A phenylalanine on one helix, with a leucine, a valine and two lysines just beyond it, marks this site on the TusA family sulfurtransferase from Thermosphaera aggregans. The binder is a nanobody. Structures and verdicts here all come from computation, and no affinity has been measured.

Target: MRYLRYVNLGVKMEVDLTKSASCSDNPVTRILNLLNEGIKEFIVIVRKDTVPFDFARLVAMKKGYEVEKLEEAEIIVKLRFKKK

Starting nanobody: QVKLEESGGGLVQAGGSLRLSCAASERLSDDQVVAWFRQAPGAEREFVAVIFMDDGDSYYADSVKGRFTISRDNAKVTVYLQMNNLKREDTAVYFCAVGSSEGVGLFEDAYDYWGQGTQVTVSS

Predicted structure:
């Protein structure tokens, strides 16, 4: 993936969604797809202005996931999604 | 195909309140969301709030949090935006939009059907 990375031992997935390729490359949609696939645990790196933490948590909670901030910088945050 | 009609806009003084309505041509389903966006002259449409039609969970832009409340009627035909403590920067055309809860988002491309808009003008 130019914008997608897999960590494939221990089934740990990390996806970098910080680059906007076009208006059709929506980070929230990418996260929703991962949730709908039922991946038990994954990490995303996102821009705060496109994926606010409280919005990500609301959407994930509706799918039975919890969300945790792993790292936070000024513009970028790393979020872990884990299915309950 | 659902049709949407906004109403309730107008001229109001700063600090005042307005209640916008978004009437749908048919009952909205539990797998849908309704959002309000607004557009000031020369600007892009800006997300304001969204409500999930199944349970009424809502999310708000930081600029309106604590001042605006999105809600729906029991029949799931009308969605409201209660706007309190209005400011000059709230002046815009307000649009309601319907999309899938599976594709919910904070940008206009997440939404499939749009109303024509209603003007809100806040004077000092």
């Amino acid at each position: 993936m130019r914008y997608l990375r897999y960590v494939n031992l221990g089934v740990k997935m990390e996806v970098d969604l910080t680059k906007s390729a076009s208006c059709s490359d929506n980070p929230v949609t990418r996260i929703l797809n991962l949730l709908n696939e039922g991946i038990k645990e994954f990490i995303v790196i996102v821009r705060k202005d496109t994926v606010p933490f409280d919005f990500a948590r609301l959407v994930a909670m509706k799918k039975g996931y919890e969300v945790e901030k792993l790292e936070e910088a000024e513009i970028i945050v790393k979020l872990r999604f884990k299915k309950k | 195909q659902v049709k949407l009609e906004e109403s309730g806009g107008g001229l109001v003084q700063a600090g005042g309140s307005l209640r916008l309505s978004c009437a749908a041509s048919e009952r909205l389903s539990d797998d849908q969301v309704v959002a309000w966006f607004r557009q000031a002259p020369g600007a892009e449409r800006e997300f304001v709030a969204v409500i999930f039609m199944d349970d009424g969970d809502s999310y708000y832009a930081d600029s309106v949090k604590g001042r605006f409340t999105i809600s729906r009627d029991n029949a799931k035909v009308t969605v409201y935006l209660q706007m309190n403590n209005l400011k000059r920067e709230d002046t815009a055309v307000y649009f309601c939009a319907v999309g899938s809860s599976e594709g919910v988002g904070l940008f206009e491309d997440a939404y499939d059907y749009w109303g024509q808009g209603t003007q809100v003008t806040v004077s000092s």

Numbering is sequential along each chain. Each candidate mutates the parent sequence, the best design so far. Mutated residues are always the binder's, and the partners they contact are the target's.

## Candidate 1

Phenylalanine 107 to arginine changes a CDR3 residue resting on Thr50. Is this predicted to improve on the parent sequence?

Result: No, they are roughly equal. Arginine only grazes Cys23, so the ring's contact seems dispensable.

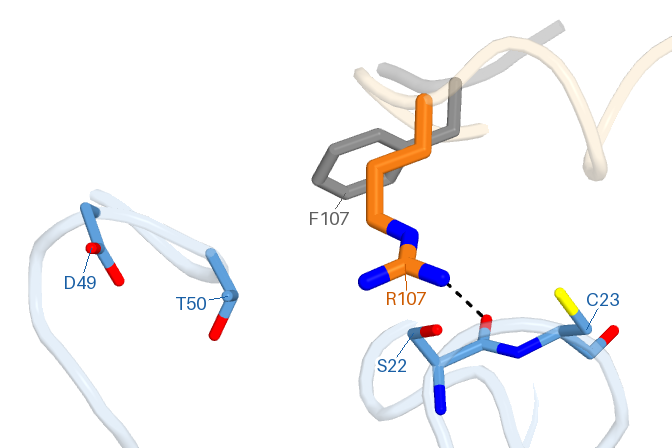
Phenylalanine 107 to arginine near Cys23 and Thr50, with the old side chain gray, the new orange and target residues blue. These views use one predicted model apiece and draw its polar contacts as dashes; the text follows the consensus of the predictions, so the two can differ.

## Candidate 2

Aspartate 57 to isoleucine and tyrosine 59 to glutamine alter CDR2 contacts with Leu58/Lys62 and Asp54/Phe55, respectively. In CDR3, glutamate 102 to leucine and leucine 106 to methionine alter contacts with Asn36/Lys63 and Pro52/Phe55. Does the modelled binder become less sticky?

Result: Yes, far less, with no reliable placement. Removing two salt-bridging acids and an aromatic ring together may be too much.

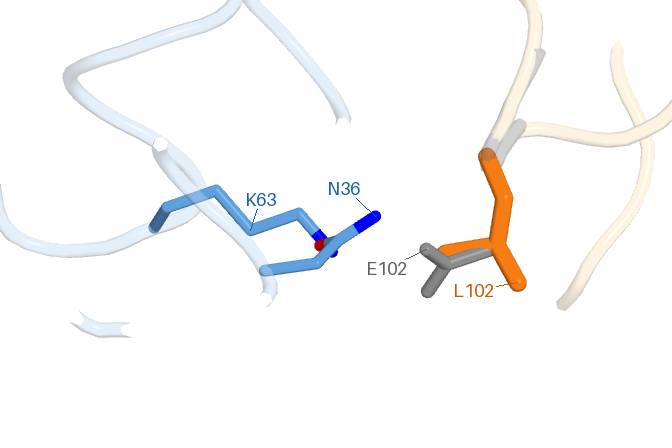
Glutamate 102 to leucine near Asn36 and Lys63, overlaid on the parent's pose.

## Candidate 3

Valine 104 to isoleucine enlarges a CDR3 side chain lying against Phe55. Does this disrupt the predicted association?

Result: No, it promotes it, and the mutation is carried forward. Isoleucine keeps the contact, its extra carbon probably filling this hydrophobic patch better.

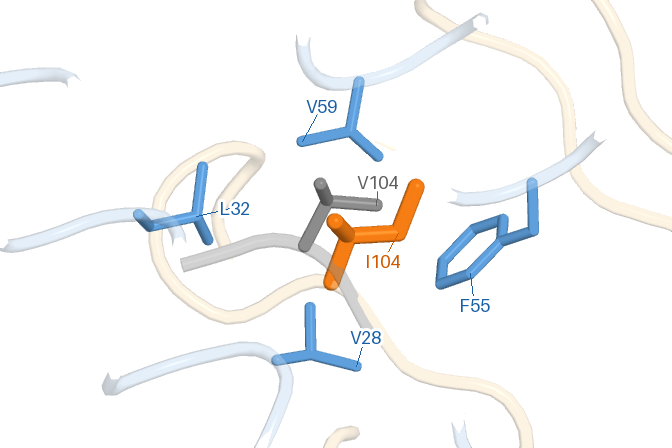
Valine 104 to isoleucine among Val28, Leu32, Phe55 and Val59.

## Candidate 4

CDR2 receives phenylalanine 52 to aspartate, aspartate 57 to tryptophan, serine 58 to threonine and tyrosine 59 to lysine. The first two original residues lean on Leu58 and Lys62, the serine brushes Leu58, and the tyrosine covers Asp54 and Phe55. Is an improvement predicted?

Result: No, a large step backward, without a trustworthy pose. Charges replacing both aromatic rings probably suit the helix's hydrophobic face poorly.

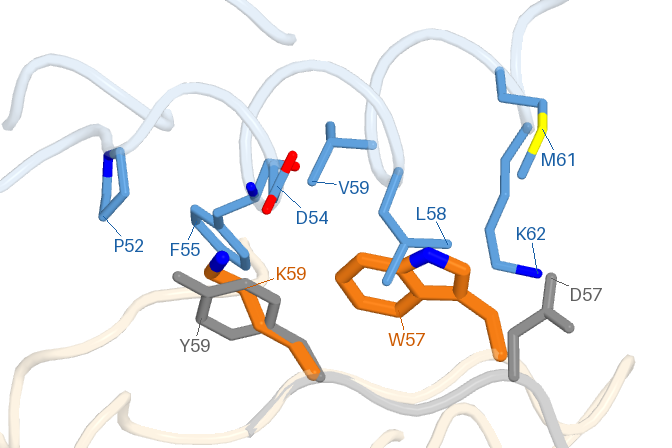
Aspartate 57 to tryptophan and tyrosine 59 to lysine near Asp54, Phe55, Leu58 and Lys62, overlaid on the parent's pose.

## Candidate 5

Glycine 105 to serine and alanine 110 to threonine enlarge two CDR3 residues. The glycine skims Phe55, while the alanine has no lasting partner. Is the binder expected to become less sticky?

Result: Yes, much less. Serine hydrogen-bonds to Asn26 and meets Val28, while threonine grazes Asn26. These added contacts do not explain the decline.

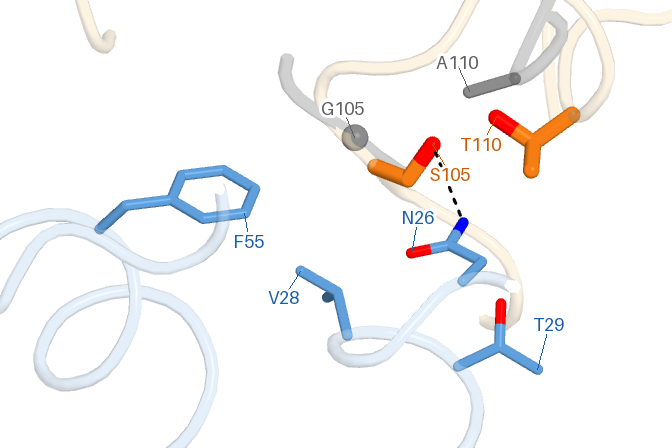
Glycine 105 to serine and alanine 110 to threonine near Asn26, Val28 and Phe55.

## Candidate 6

Phenylalanine 52 to tryptophan enlarges the ring on Leu58 and Lys62, and aspartate 109 to glycine removes a CDR3 side chain brushing Cys23. Is the modelled association disrupted?

Result: No, it is promoted, and both mutations are kept. Tryptophan also reaches Val59, Gly109 has no steady partner, and the backbones of binder Gly103 and Ile104 now hydrogen-bond to Asn26. Broader packing or a freer loop could outweigh the loss of binder Asp54's salt bridge to Lys62.

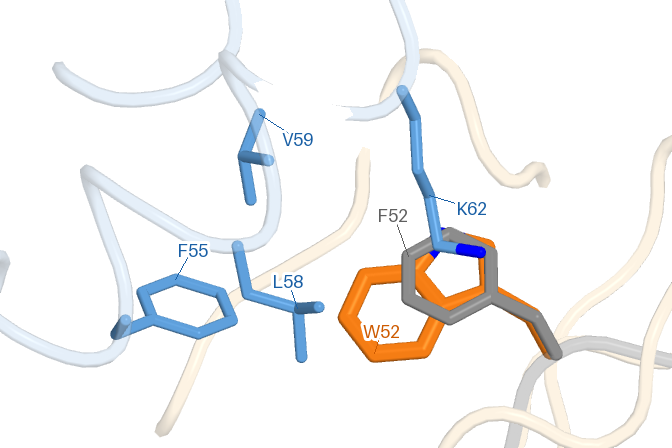
Phenylalanine 52 to tryptophan beside Leu58, Val59 and Lys62.

## Candidate 7

Glycine 105 to serine now comes alone, at the residue skimming Phe55. Is it predicted to beat the parent sequence?

Result: No, it is a step backward. Serine hydrogen-bonds to Asn26, but binder Ile104 and Phe107 lose their contacts there. In this version of the loop, glycine's flexibility may help.

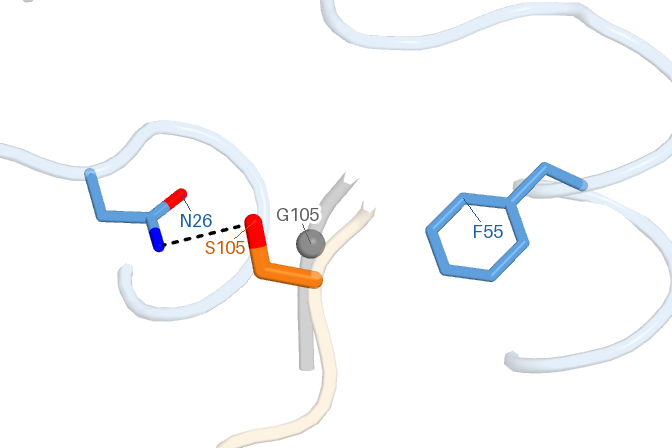
Glycine 105 to serine near Asn26 and Phe55.

## Candidate 8

Glycine 105 to serine and alanine 110 to threonine are paired in the current parent sequence, where the old residues lightly touch Phe55 and Asn26, respectively. Does predicted stickiness fall?

Result: Yes, it falls. Serine settles against Val28 and threonine still grazes Asn26. Both backbone hydrogen bonds to Asn26 disappear, which may contribute.

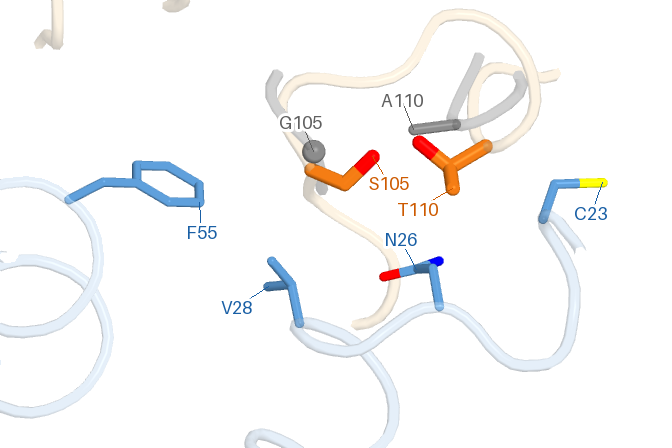
Glycine 105 to serine and alanine 110 to threonine near Asn26, Val28 and Phe55.

## Candidate 9

Aspartate 54 to asparagine and aspartate 55 to glutamate change CDR2 residues that respectively graze and salt-bridge Lys62. Glycine 105 to asparagine and alanine 110 to serine change those brushing Phe55 and Asn26. Is the computed association disrupted?

Result: Yes, it weakens. Glu55 keeps the bridge, and Asn105 hydrogen-bonds to Asn26 and Thr29 and meets Val28. However, the backbone bonds to Asn26 and binder Glu102's bond to Asn36 vanish, perhaps a poor trade.

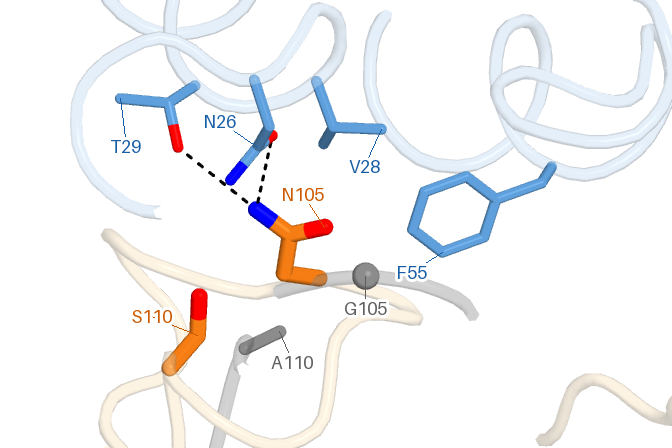
Glycine 105 to asparagine and alanine 110 to serine near Asn26, Val28 and Thr29.

## Candidate 10

Alanine 110 to threonine comes alone, at the edge of Asn26. Is this a predicted improvement?

Result: No, it is about level, and the parent sequence stays. Threonine packs against Asn26 while binder Phe107 moves from there to Thr50, apparently an even exchange.

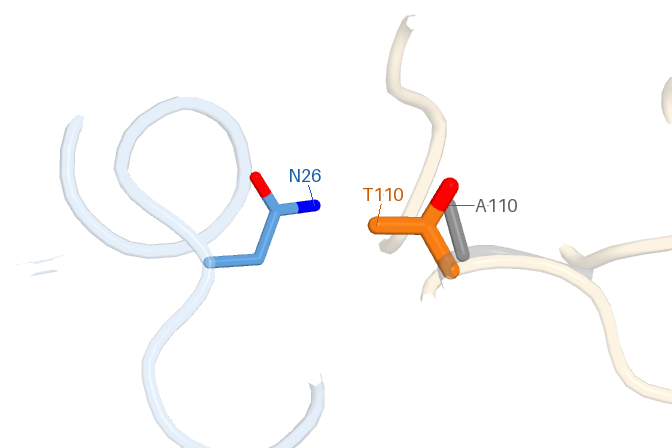
Alanine 110 to threonine beside Asn26.

## Candidate 11

Serine 58 to alanine removes a hydroxyl from a residue just brushing Leu58. Does the modelled binder become less sticky?

Result: No, about equally sticky, and the mutation is not kept. Alanine touches just as lightly, suggesting that the hydroxyl contributes little.

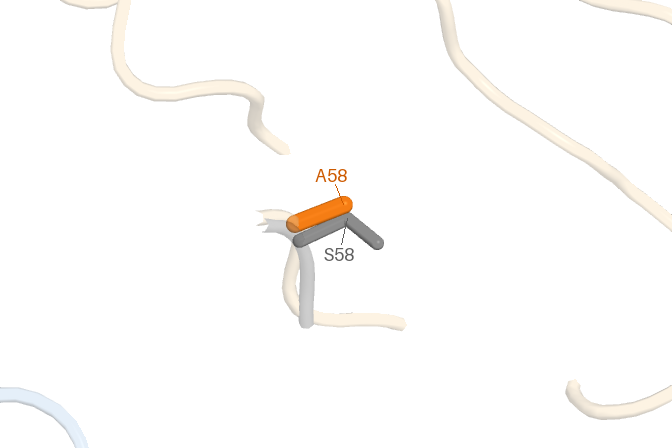
Serine 58 to alanine, with no target residue close enough to draw.

## Candidate 12

CDR3 receives glycine 103 to arginine, glycine 105 to serine, phenylalanine 107 to serine and alanine 110 to threonine. Gly105 skims Phe55, and the other three contact Asn26, Gly103 through a backbone hydrogen bond. Does this disrupt the predicted association?

Result: No, it promotes it, and all four are carried forward. Arg103 grazes Thr29 and Leu32, Ser105 lies against Val28, Ser107 brushes Asn26, and Thr110 packs against it. The backbone bonds to Asn26 are gone, so they cannot be essential. The contacts do not explain the gain, but Ser105's effect seems to depend on its neighbours.

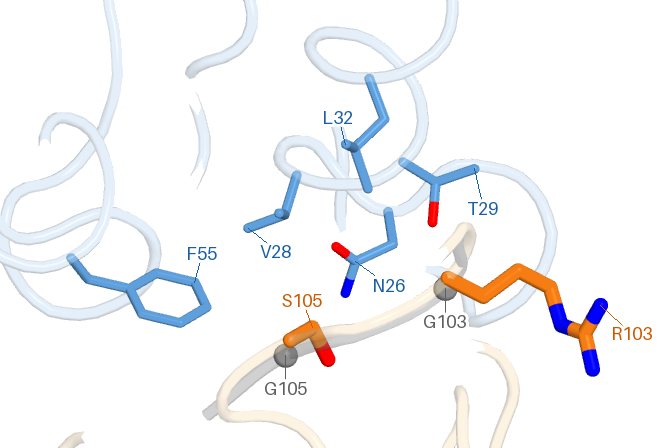
Glycine 103 to arginine and glycine 105 to serine near Asn26, Val28, Thr29 and Leu32.

## Candidate 13

Aspartate 57 to serine removes an acid paired with Lys62, and leucine 106 to glutamate places one where leucine meets Pro52 and Phe55. Is an improvement predicted?

Result: No, a large step backward. Serine hardly reaches Lys62, and glutamate stays against both nonpolar rings. The lost bridge or the poorly solvated charge could be responsible, despite new salt bridges elsewhere.

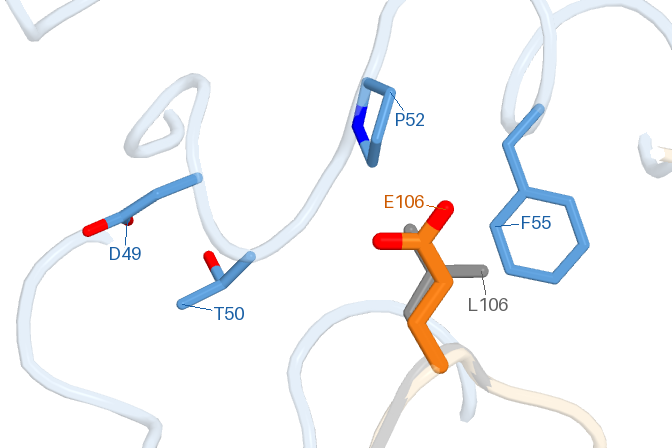
Leucine 106 to glutamate beside Pro52 and Phe55.

## Candidate 14

Aspartate 57 to tryptophan and serine 105 to arginine put bulky groups at residues contacting Lys62 and Val28, respectively. Is the binder expected to become less sticky?

Result: Yes, far less, and its position becomes uncertain. Tryptophan cannot form the salt bridge, and arginine may crowd Val28.

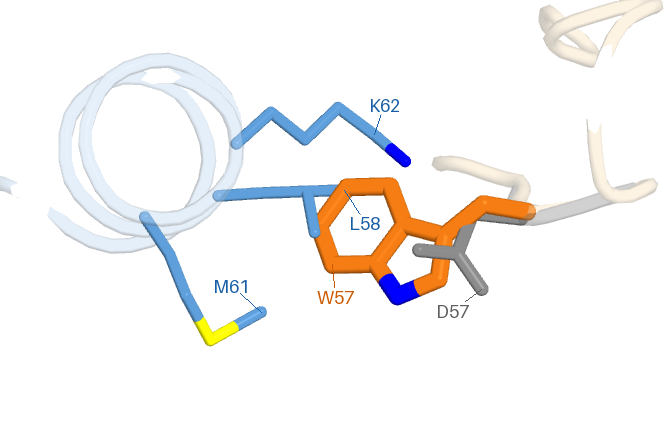
Aspartate 57 to tryptophan near Leu58 and Lys62, overlaid on the parent's pose.

## Candidate 15

Aspartate 57 to leucine changes a partner of Lys62, isoleucine 104 to valine and leucine 106 to alanine shrink two partners of Phe55, and glycine 109 to glutamate extends a residue grazing Cys23. Is the modelled association disrupted?

Result: Yes, severely. Binder Leu57 rests on Leu58 and Lys62, and Glu109 meets Cys23 and hydrogen-bonds to Asn26. These gains probably cannot offset losing Asp57's bridge and leaving Phe55 only lightly touched by both shortened side chains.

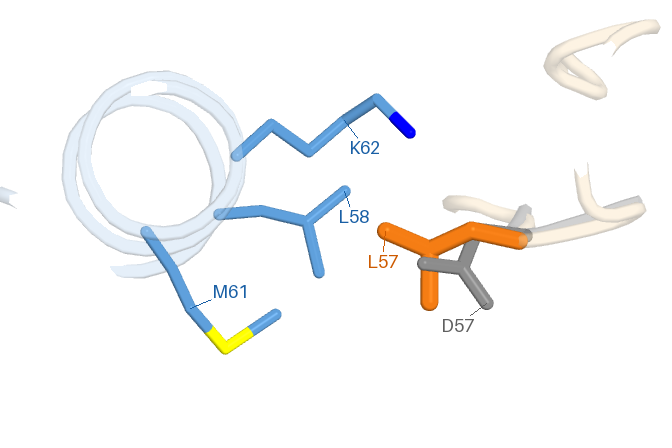
Aspartate 57 to leucine near Leu58, Met61 and Lys62.

## Candidate 16

Tyrosine 59 to lysine alone replaces the ring covering target Asp54 and Phe55. Is it predicted to improve on the parent sequence?

Result: No, it falls far behind, with no dependable pose. Although lysine could in principle pair with that aspartate, the ring's broad packing seems to matter more.

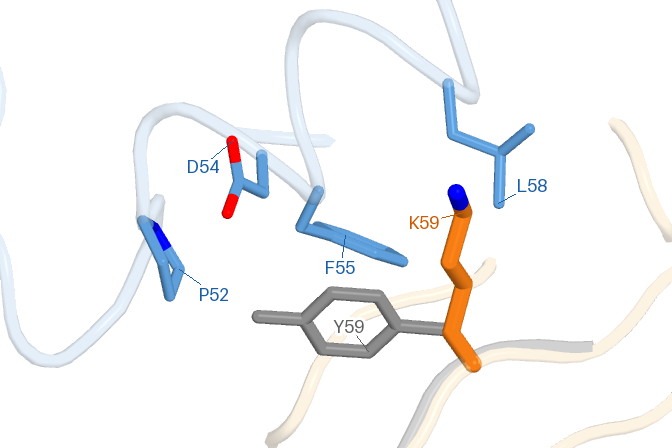
Tyrosine 59 to lysine near Asp54 and Phe55, overlaid on the parent's pose.

## Candidate 17

Serine 58 to threonine changes the residue brushing Leu58, and leucine 106 to aspartate changes the one against Pro52 and Phe55. Does predicted stickiness fall?

Result: Yes, sharply, and no reliable pose emerges. A charge on that nonpolar patch is the likelier cause, though neither mutation is tested alone.

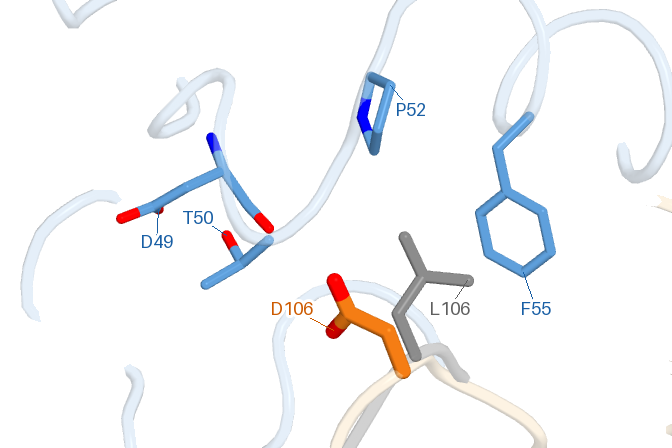
Leucine 106 to aspartate near Pro52 and Phe55, overlaid on the parent's pose.

## What the target wants

The best design is candidate 12, which also inherits Ile104, Trp52 and Gly109. It is predicted to be far better than the start, with a confidently modelled interface.

Final nanobody: QVKLEESGGGLVQAGGSLRLSCAASERLSDDQVVAWFRQAPGAEREFVAVIWMDDGDSYYADSVKGRFTISRDNAKVTVYLQMNNLKREDTAVYFCAVGSSERISLSEGTYDYWGQGTQVTVSS

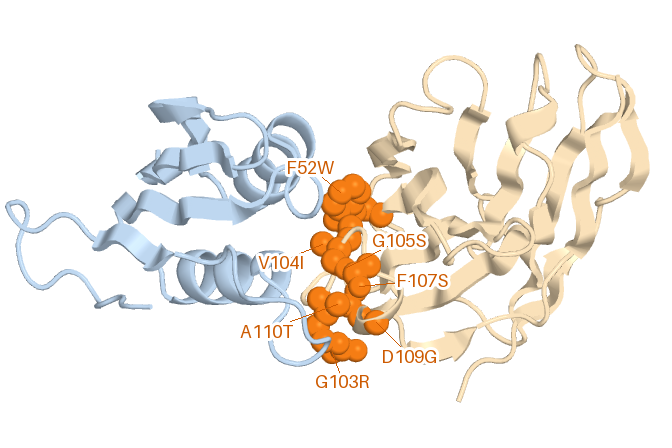
The final complex, with the target pale blue, the binder pale orange and side chains differing from the start as orange spheres.

The predictions favor surrounding target Phe55 with an aromatic ring at binder position 59, isoleucine over valine at 104, and leucine at 106, which also covers Pro52. Binder Trp52 spans target Leu58, Val59 and Lys62, though its benefit is never separated from Gly109's.

They also favor keeping acids opposite the lysines: binder Asp55 and Asp57 for Lys62, and Glu102 for Lys63 and nearby Asn36. Every candidate replacing Asp57 fares far worse, although always with other mutations present.

Binder positions 58, 107 and 110 tolerate the single changes tried, while serine at 105 is favored only with the accompanying CDR3 mutations. The predictions argue against putting charges at 59 or 106, shrinking the side chains around Phe55, or assuming that another hydrogen bond to Asn26 means a better design.